Substitutions in a nanobody designed against mannose-1-phosphate guanylyltransferase

Target, mannose-1-phosphate guanylyltransferase: MLFCAGLGTRLRPITNDIPKALVPVNGKTLLQRNIEYLNSYGIQDFVINIHHFGEKILQHLEENNHFGMNVQISDEREEVLETGGGLKKAAPFLSKEDFIVMNVDILTNMNLQHMIDFHTQRKPIATLAVTNRESSRKLLFNTQKELSGWCNKITHEKVISRPNSSLAELAFSGIHIISPTFINLMDRSDKHSIIDPYLKVAKTHTILGYDHSGDILIDVGKHETLQQATQIFK

Starting nanobody, numbered sequentially rather than by an antibody scheme: EVQLVESGGGLVQPGGSLRLSCAASGFTFSDYAMSWVRQAPGKGLEWIGRIDPDDTAWYNPSLQSLVTISRDNSKNTLYLQMNSLRAEDTATYYCARASFEEETFDYWGQGTTVTVSS

Structure prediction before any mutation:
């Protein structure tokens, strides 16, 4: 599943008339680049959510013959759901096997096969890609790489799902591998962040962090990171 | 306009209990995570805990045995119950609204002062 519902306000004026998913980097949209990234690892079936400028996303997909992929649309144009609500709404389109979720606004060279192998070997209910990059919000992991909490370095909030004397702080990359079982544990279908159910489920189920520090990861959320992305992703 | 008004502060003896309230107006209270934050004299801000729209509460681990956070969405009111109070719990107590992205607190109350003294 690719999350394409973002407003892209920090990329204005570029996003005045197009959704963030259609912002180009060296002639290819973020949506195209992430479809191609996932397809290079054998992914052919996609669920794409739409909200803001959703018609332009539909037109872009049609004009490009869906980049040769099988694409289903989760239409959120009538309500704001965020990542958790969006995932819950998309559930009827998602595989009965483990599936990948990715934010459209990131570009990375992470070896997705290594993350898949880590997930498959350990068999958690979910695996979250994480790095040691600077971020105001961090996920907390124990020495066994199990999700144990979340913190905010600005507000000093510290949410603990699993008590531990030694927790590593890592930033979420926006790439997840999720068991279908996780969707059945999600209580809410209205607007919420996916992080909320991860923190609740982590009390009783294993959620792992896949640390890919040292890989390139660019959150294309503002003009300076967009310029950095054009230098790196040709 | 968003308003948050704390009440229920005052003087309490060590070992005592106190319940603080935060009256909210100017927004849809049930949509937001709400937090309690305190500031002891001469010290920085200390986050106490938060309660999410679904009534799930999360606490600062150092305080979780002392405090209970609840909300009444029908009254637009946030509560902080404090028990077994110690002199070190003397502080100004604030309620704060999390921004929807949960990156910062975008609105704060004026605070209510709690003094724990024998």
């Amino acid at each position: 599943m690719l999350f394409c519902a973002g407003l892209g306000t920090r990329l204005r004026p570029i996003t005045n008339d197009i959704p963030k998913a259609l912002v180009p980097v060296n002639g290819k949209t973020l949506l195209q680049r992430n479809i191609e990234y996932l397809n290079s690892y054998g992914i052919q079936d996609f669920v794409i959510n739409i909200h803001h400028f959703g018609e332009k996303i539909l037109q872009h997909l049609e004009e490009n013959n869906h980049f040769g992929m099988n694409v289903q649309i989760s239409d959120e144009r009538e309500e704001v759901l965020e990542t958790g609500g969006g995932l819950k709404k998309a559930a009827p389109f998602l595989s009965k096997e483990d599936f990948i979720v990715m934010n459209v606004d990131i570009l990375t060279n992470m070896n997705l096969q290594h993350m898949i192998d880590f997930h498959t070997q350990r068999k958690p209910i979910a695996t979250l890609a994480v790095t040691n990059r600077e971020s105001s919000r961090k996920l907390l992991f124990n020495t066994q790489k199990e999700l144990s909490g979340w913190c905010n370095k600005i507000t000093h909030e510290k949410v603990i799902s699993r008590p531990n004397s030694s927790l590593a702080e890592l930033a979420f990359s926006g790439i997840h591998i999720i068991s279908p079982t996780f969707i059945n544990l999600m209580d809410r279908s209205d607007k919420h962040s996916i992080i909320d159910p991860y923190l609740k489920v982590a009390k009783t189920h294993t959620i792992l962090g896949y640390d890919h520090s040292g890989d390139i990861l660019i959150d294309v959320g503002k003009h300076e990171t967009l310029q950095q992305a054009t230098q790196i992703f040709k | 306009e968003v308003q948050l008004v704390e009440s229920g502060g005052g003087l309490v003896q060590p070992g005592g209990s106190l319940r603080l309230s935060c009256a909210a107006s100017g927004f849809t209270f049930s949509d937001y995570a709400m937090s309690w934050v305190r500031q002891a004299p001469g010290k920085g801000l200390e986050w106490i805990g938060r309660i999410d729209p679904d009534d799930t509460a999360w606490y600062n681990p150092s305080l979780q045995s002392l405090v209970t956070i609840s909300r009444d969405n029908s009254k637009n009111t946030l509560y902080l119950q404090m028990n077994s109070l110690r002199a070190e719990d003397t502080a100004t107590y604030y309620c704060a609204r999390a921004s929807f992205e949960e990156e910062t607190f975008d609105y704060w109350g004026q605070g209510t002062t709690v003094t724990v003294s024998s």

Every structure and binding outcome described here comes from computational prediction, not from measurement.

1. T104G, in the binder's CDR3, ranks higher than the starting design. Thr104 only grazes target Asn152, Ile154 and Thr155, and glycine still brushes the last two, so little is lost with the side chain. The main changes lie elsewhere in the loop. Binder Glu102 takes over from Glu101 a backbone hydrogen bond to target Arg137, gives up one to Asn152, and no longer sits near the like charge of Asp196. Binder Phe100 gains contact with target His192, and binder Glu103 a hydrogen bond to target Ser136. Glycine's flexibility may let the loop settle more comfortably. This mutant becomes the current lead.

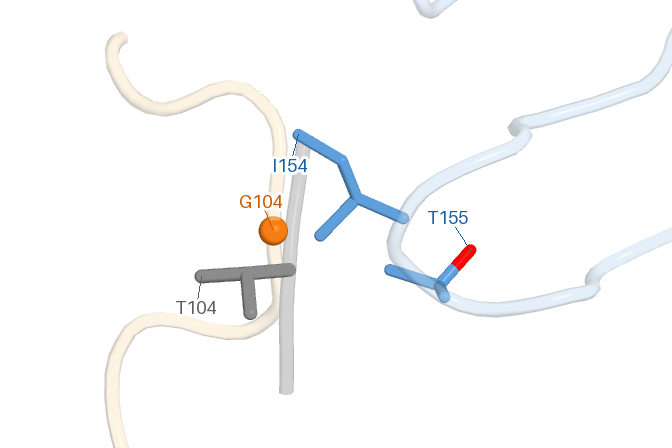
T104G beside target Ile154 and Thr155, with the old side chain in gray, the new residue in orange and the target's residues in blue. In every panel, a dashed line is a polar contact in that particular model; the text follows the consensus of the predictions, so the two can differ.

2. F100K, also in CDR3, is strongly disfavored by the calculation. In the current lead, Phe100 rests against target Glu82, Lys191 and His192. Lysine could in principle pair with the glutamate, but the mutant cannot be placed reliably on the target. Trading a broad, nonpolar ring for a flexible, charged chain probably removes packing that the interface depends on.

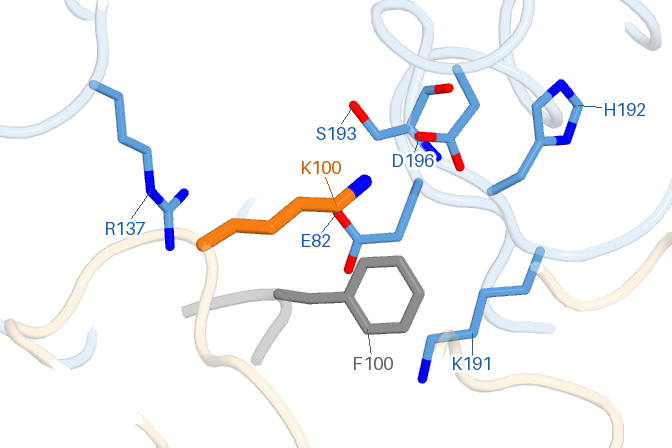
F100K, laid onto the earlier design's pose, near target Glu82, Lys191, His192 and Asp196.

3. The double mutant R50K/F100N is a far poorer predicted binder than the current lead. Arg50, in CDR2, forms salt bridges with target Glu157 and Asp196. Lysine keeps the charge but lacks arginine's reach and branched hydrogen-bonding group, while asparagine replaces the ring of binder Phe100 with a small polar amide. No dependable binding geometry emerges, and either substitution, or both, could be responsible.

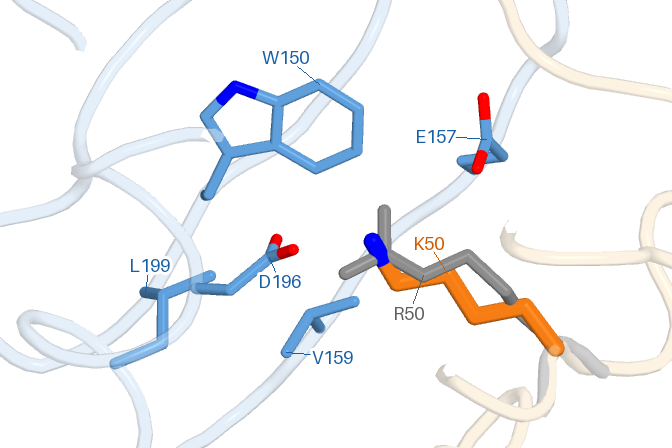
R50K among target Trp150, Glu157, Val159, Asp196 and Leu199.

4. T56E/E103Y ranks far lower than the current lead. Thr56, in CDR2, lies against target Lys200. Glu103, in CDR3, hydrogen-bonds to target Ser136, touches Ile154 and makes a backbone hydrogen bond to Asn152. The substitutions put a longer, acidic side chain in one loop and exchange an acid for a bulky ring in the other. The modelled complex is too uncertain to show which of these the site fails to accommodate.

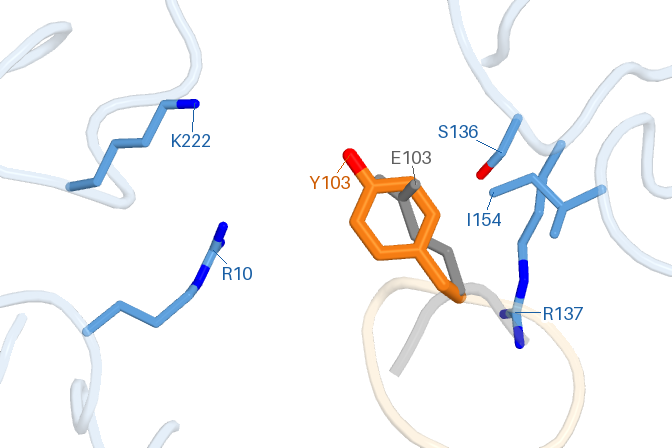
E103Y with target Arg10, Ser136, Arg137, Ile154 and Lys222.

5. P53L/F100N is predicted to weaken binding greatly. Pro53, in CDR2, contacts target Arg188, and leucine lifts the restraint that proline places on the backbone. Asparagine again removes the ring that meets target Glu82, Lys191 and His192. The mutant has no well-defined position on the target. All three mutants with a polar residue in place of Phe100 fare badly, which points to loss of the ring as a shared cause and leaves the effect of P53L unknown.

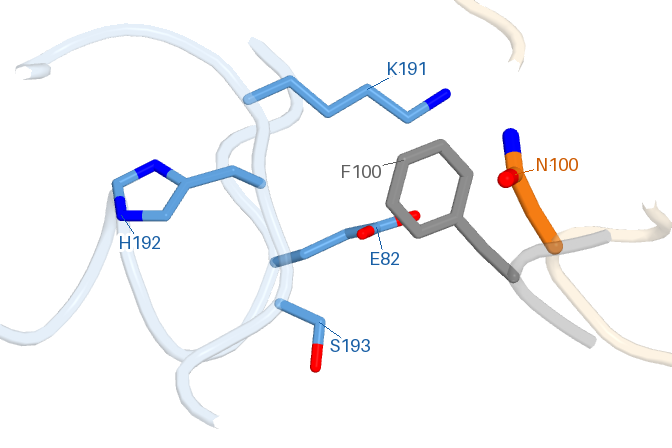
F100N with target Glu82, Lys191, His192 and Ser193.

6. The calculation disfavors W58Y/E103P. Trp58, in CDR2, spans target Val159, Ile160, Leu199 and Lys203, whereas the smaller tyrosine reaches only Val159. Binder Pro103 keeps the packing against target Ser136 and Ile154 and the backbone hydrogen bond to Asn152, but loses the hydrogen bond to Ser136. Elsewhere, binder Trp47 and Asp54 part from target Lys158 and Arg188, respectively, while binder Tyr32 gains a hydrogen bond to target Lys191. The losses seem to outweigh the gain, though the two substitutions cannot be judged separately here.

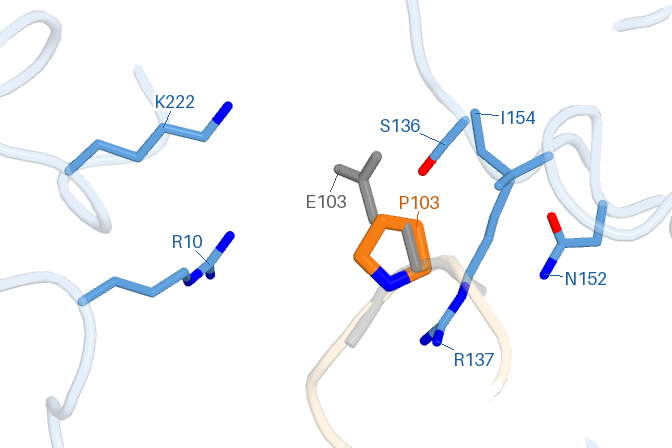
E103P with nearby target residues, including Ser136, Arg137, Asn152 and Ile154.

7. With D31H/W58Y, the design ranks far below the current lead. Asp31, in CDR1, lies near the like charge of target Asp190, a repulsion that histidine would be expected to relieve. Tyrosine, meanwhile, offers less surface than tryptophan to the nonpolar patch around target Val159 and Leu199. The prediction gives no trustworthy arrangement of the two proteins, so contacts cannot explain the size of the drop.

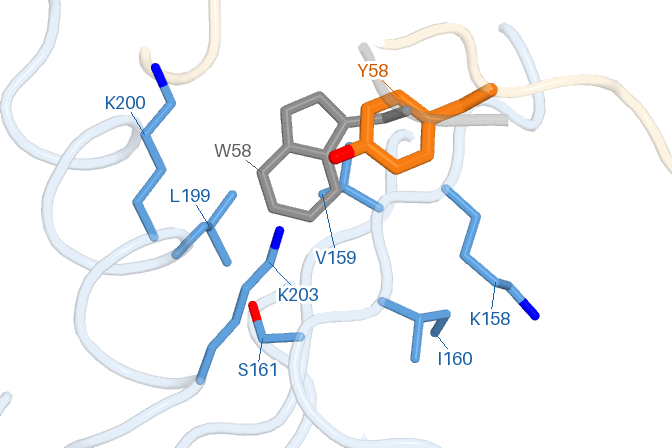
W58Y with nearby target residues, including Val159, Ile160, Leu199 and Lys203.

8. T56D alone gives a poorer predicted binder. Like threonine, aspartate at this CDR2 position lies against target Lys200, and it adds a salt bridge to that lysine. The contacts therefore do not explain the result. In general, a charged group must shed some water to form an ion pair, so a new salt bridge need not be a net gain.

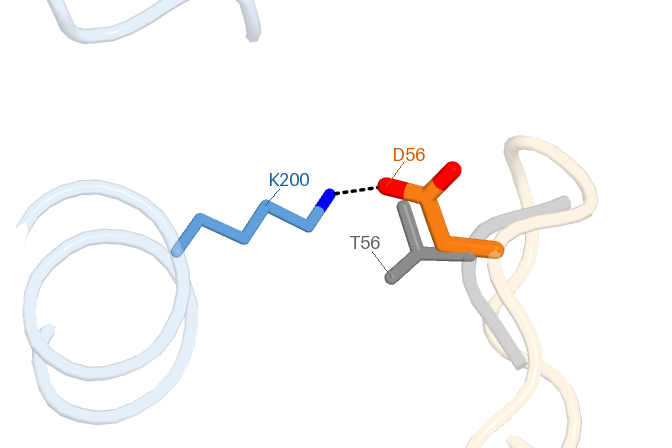
T56D beside target Lys200.

9. R50V is predicted to weaken binding sharply. Valine is short and uncharged, and cannot reproduce the salt bridges from binder Arg50 to target Glu157 and Asp196. No convincing complex is found. Because the substitution is made alone, it shows that this CDR2 position matters, most likely by supplying a positive charge to an acidic part of the target.

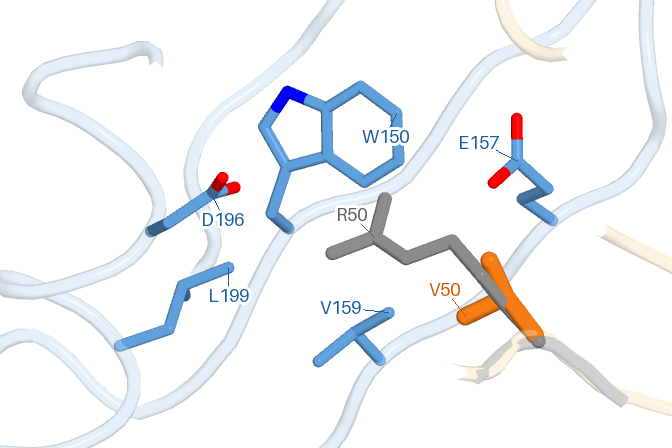
R50V, laid onto the earlier design's pose, near target Trp150, Glu157, Val159 and Asp196.

10. D31H/A98S is favored by the calculation. In CDR1, His31 replaces the like-charge encounter with target Asp190 by a hydrogen bond, and it also leans on target Arg188 and makes a backbone hydrogen bond to it. In CDR3, Ala98 has no stable contact, whereas Ser98 hydrogen-bonds to target Glu157. The nanobody also shifts on the target. Its Ser35 now bonds to Glu157 as well, its Phe100 reaches target Trp150, and its Pro53 leaves Arg188. Binder Arg50 gains contact with target Val159 but loses the salt bridge to Asp196. Better pairing with the two target acids, Glu157 and Asp190, plausibly explains the gain, though neither substitution can be credited alone. Both join T104G in the current lead.

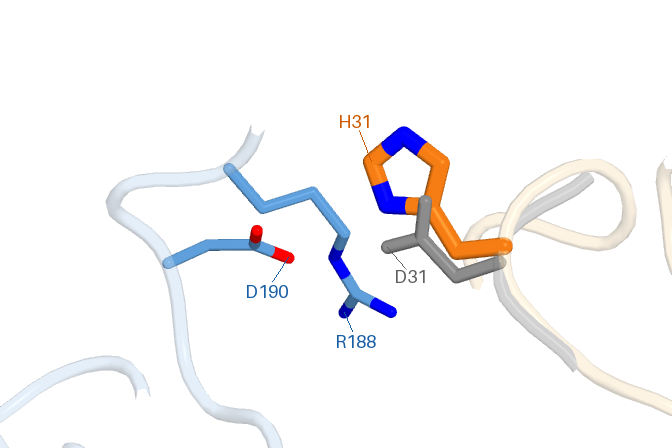
D31H beside target Arg188 and Asp190, with the old binder laid onto the new pose.

11. F100W/G104E ranks lower than the current lead. In the shifted pose, binder Phe100 nestles among target Trp150, Ser193, Ile195, Asp196 and Leu199. Tryptophan keeps these neighbors and adds Val159, while binder Glu104 meets target Ile154 in place of glycine's slight contact with Thr155. Binder Tyr32, Trp47 and Asp52 gain interactions too. However, three contacts gained in the shift disappear: binder His31's packing with target Arg188, Ser35's hydrogen bond to target Glu157, and Arg50's packing with target Val159. Added bulk in CDR3, at either position, may disturb the fit of the other loops.

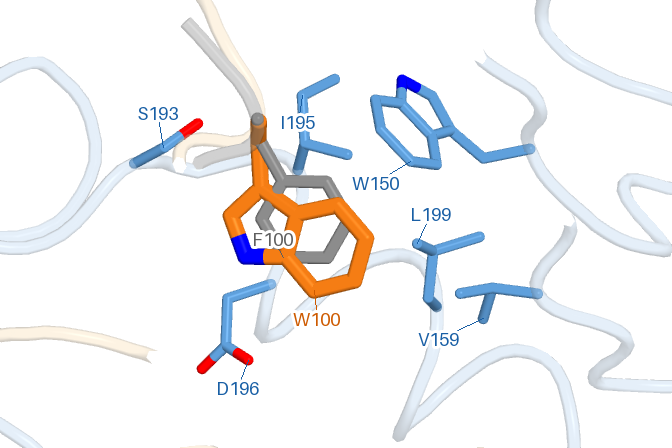
F100W among target Trp150, Val159, Ser193, Ile195, Asp196 and Leu199.

12. Weaker binding is predicted for W58Q/F105Y. Binder Trp58 now contacts only target Val159; glutamine keeps that contact, reaches Ile160 and hydrogen-bonds to its backbone. In CDR3, Phe105 lies against target Thr155 and Glu157, but tyrosine retains only Thr155. The cost may come from that lost contact, from giving up an aromatic ring at position 58, or from both.

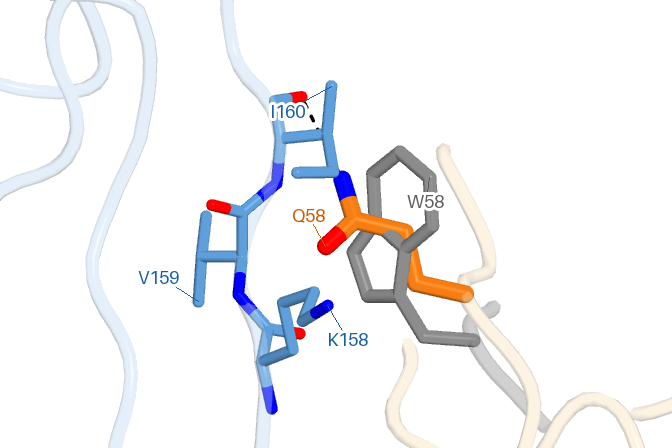
W58Q beside target Lys158, Val159 and Ile160.

13. S99I/E101Y, a pair in CDR3, is heavily disfavored. Ser99 only skims target Trp150, while Glu101 contacts and hydrogen-bonds to target Ser193 and makes a backbone hydrogen bond to Arg137. Both replacements are larger and more hydrophobic, and they flank binder Phe100. They may crowd the loop or cost it a polar anchor, but the mutant's placement is too doubtful to tell.

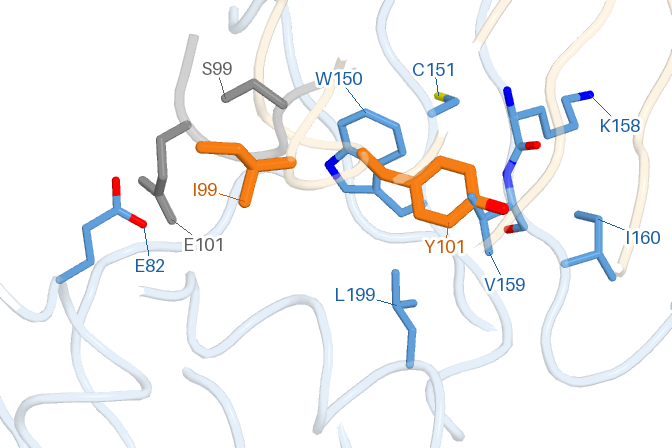
S99I/E101Y, laid onto the earlier design's pose, near target Glu82, Trp150, Val159 and Leu199.

14. W58Y on its own ranks about level with the current lead. Tyrosine preserves the contact with target Val159 and adds Ile160, suggesting that a smaller aromatic ring suffices against this strand. The poorer results of mutants 6 and 7 may thus reflect their other substitutions, or the earlier pose, in which tryptophan covers more of the target. The current lead keeps Trp58.

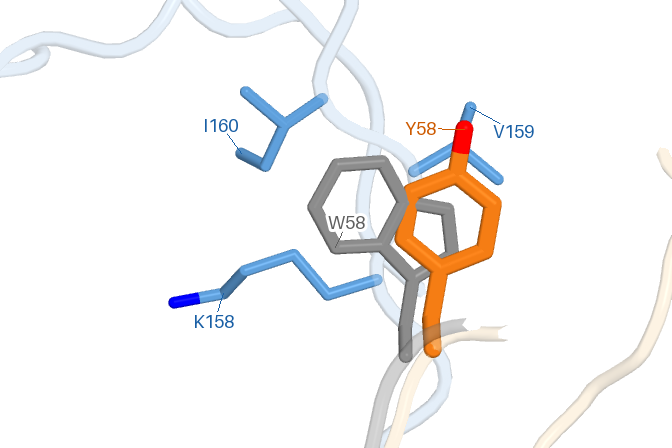
W58Y beside target Lys158, Val159 and Ile160.

15. T56D/E102A is predicted to strengthen binding. Binder Thr56 has no lasting contact in the current lead, whereas Asp56 forms a salt bridge with target Lys203. In CDR3, Glu102 only brushes target Arg137 and Asn152, while Ala102 makes a backbone hydrogen bond to Arg137. The gain comes despite binder Glu101 approaching the like charge of target Glu82. T56D alone is disfavored in mutant 8, where its partner is target Lys200, so the difference may lie in the shifted pose, in E102A, or in both. Both substitutions are carried forward.

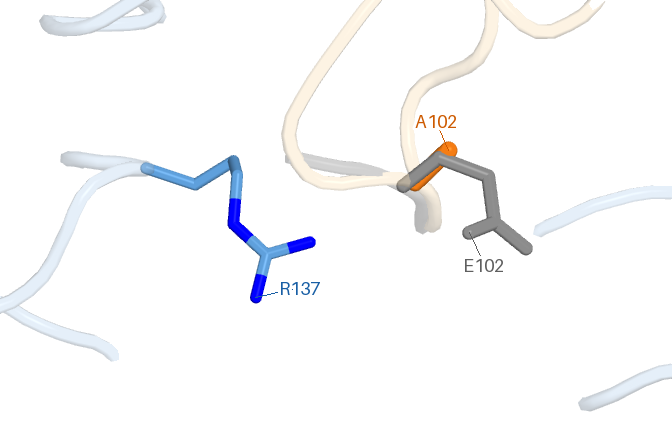
E102A beside target Arg137.

The best design overall is D31H/T56D/A98S/E102A/T104G. It ranks far higher than the starting nanobody, and its interface is predicted with confidence.

Final sequence: EVQLVESGGGLVQPGGSLRLSCAASGFTFSHYAMSWVRQAPGKGLEWIGRIDPDDDAWYNPSLQSLVTISRDNSKNTLYLQMNSLRAEDTATYYCARSSFEAEGFDYWGQGTTVTVSS

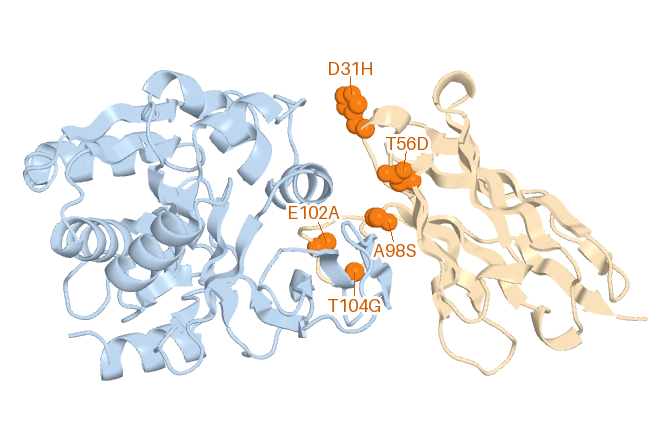
The whole final complex, with the target in pale blue, the binder in pale orange and the side chains that differ from the start as orange spheres.

Against this target, the predictions favor phenylalanine at binder position 100, seated against target Trp150, Ile195 and Leu199, and arginine at position 50, paired with target Glu157. Binder Ser35 and Ser98 offer small hydrogen-bonding side chains to the same glutamate, with the rings of Trp47 and Phe105 alongside. Around this core, the favored design sets binder His31 against target Arg188 and Asp190, and binder Asp54 and Asp56 against target Lys200 and Lys203. Position 58 accepts tryptophan or tyrosine beside target Val159 in the shifted pose. In CDR3, small residues at 102 and 104 accompany backbone hydrogen bonds from the loop to target Arg137 and Asn152.

The predictions argue most clearly against a polar replacement for Phe100 or a short, nonpolar one for Arg50. Bulkier residues in CDR3 are also disfavored, although that evidence comes only from double mutants. Extra contacts, even a salt bridge, do not by themselves make a better predicted binder, so each substitution has to be judged in the design that carries it.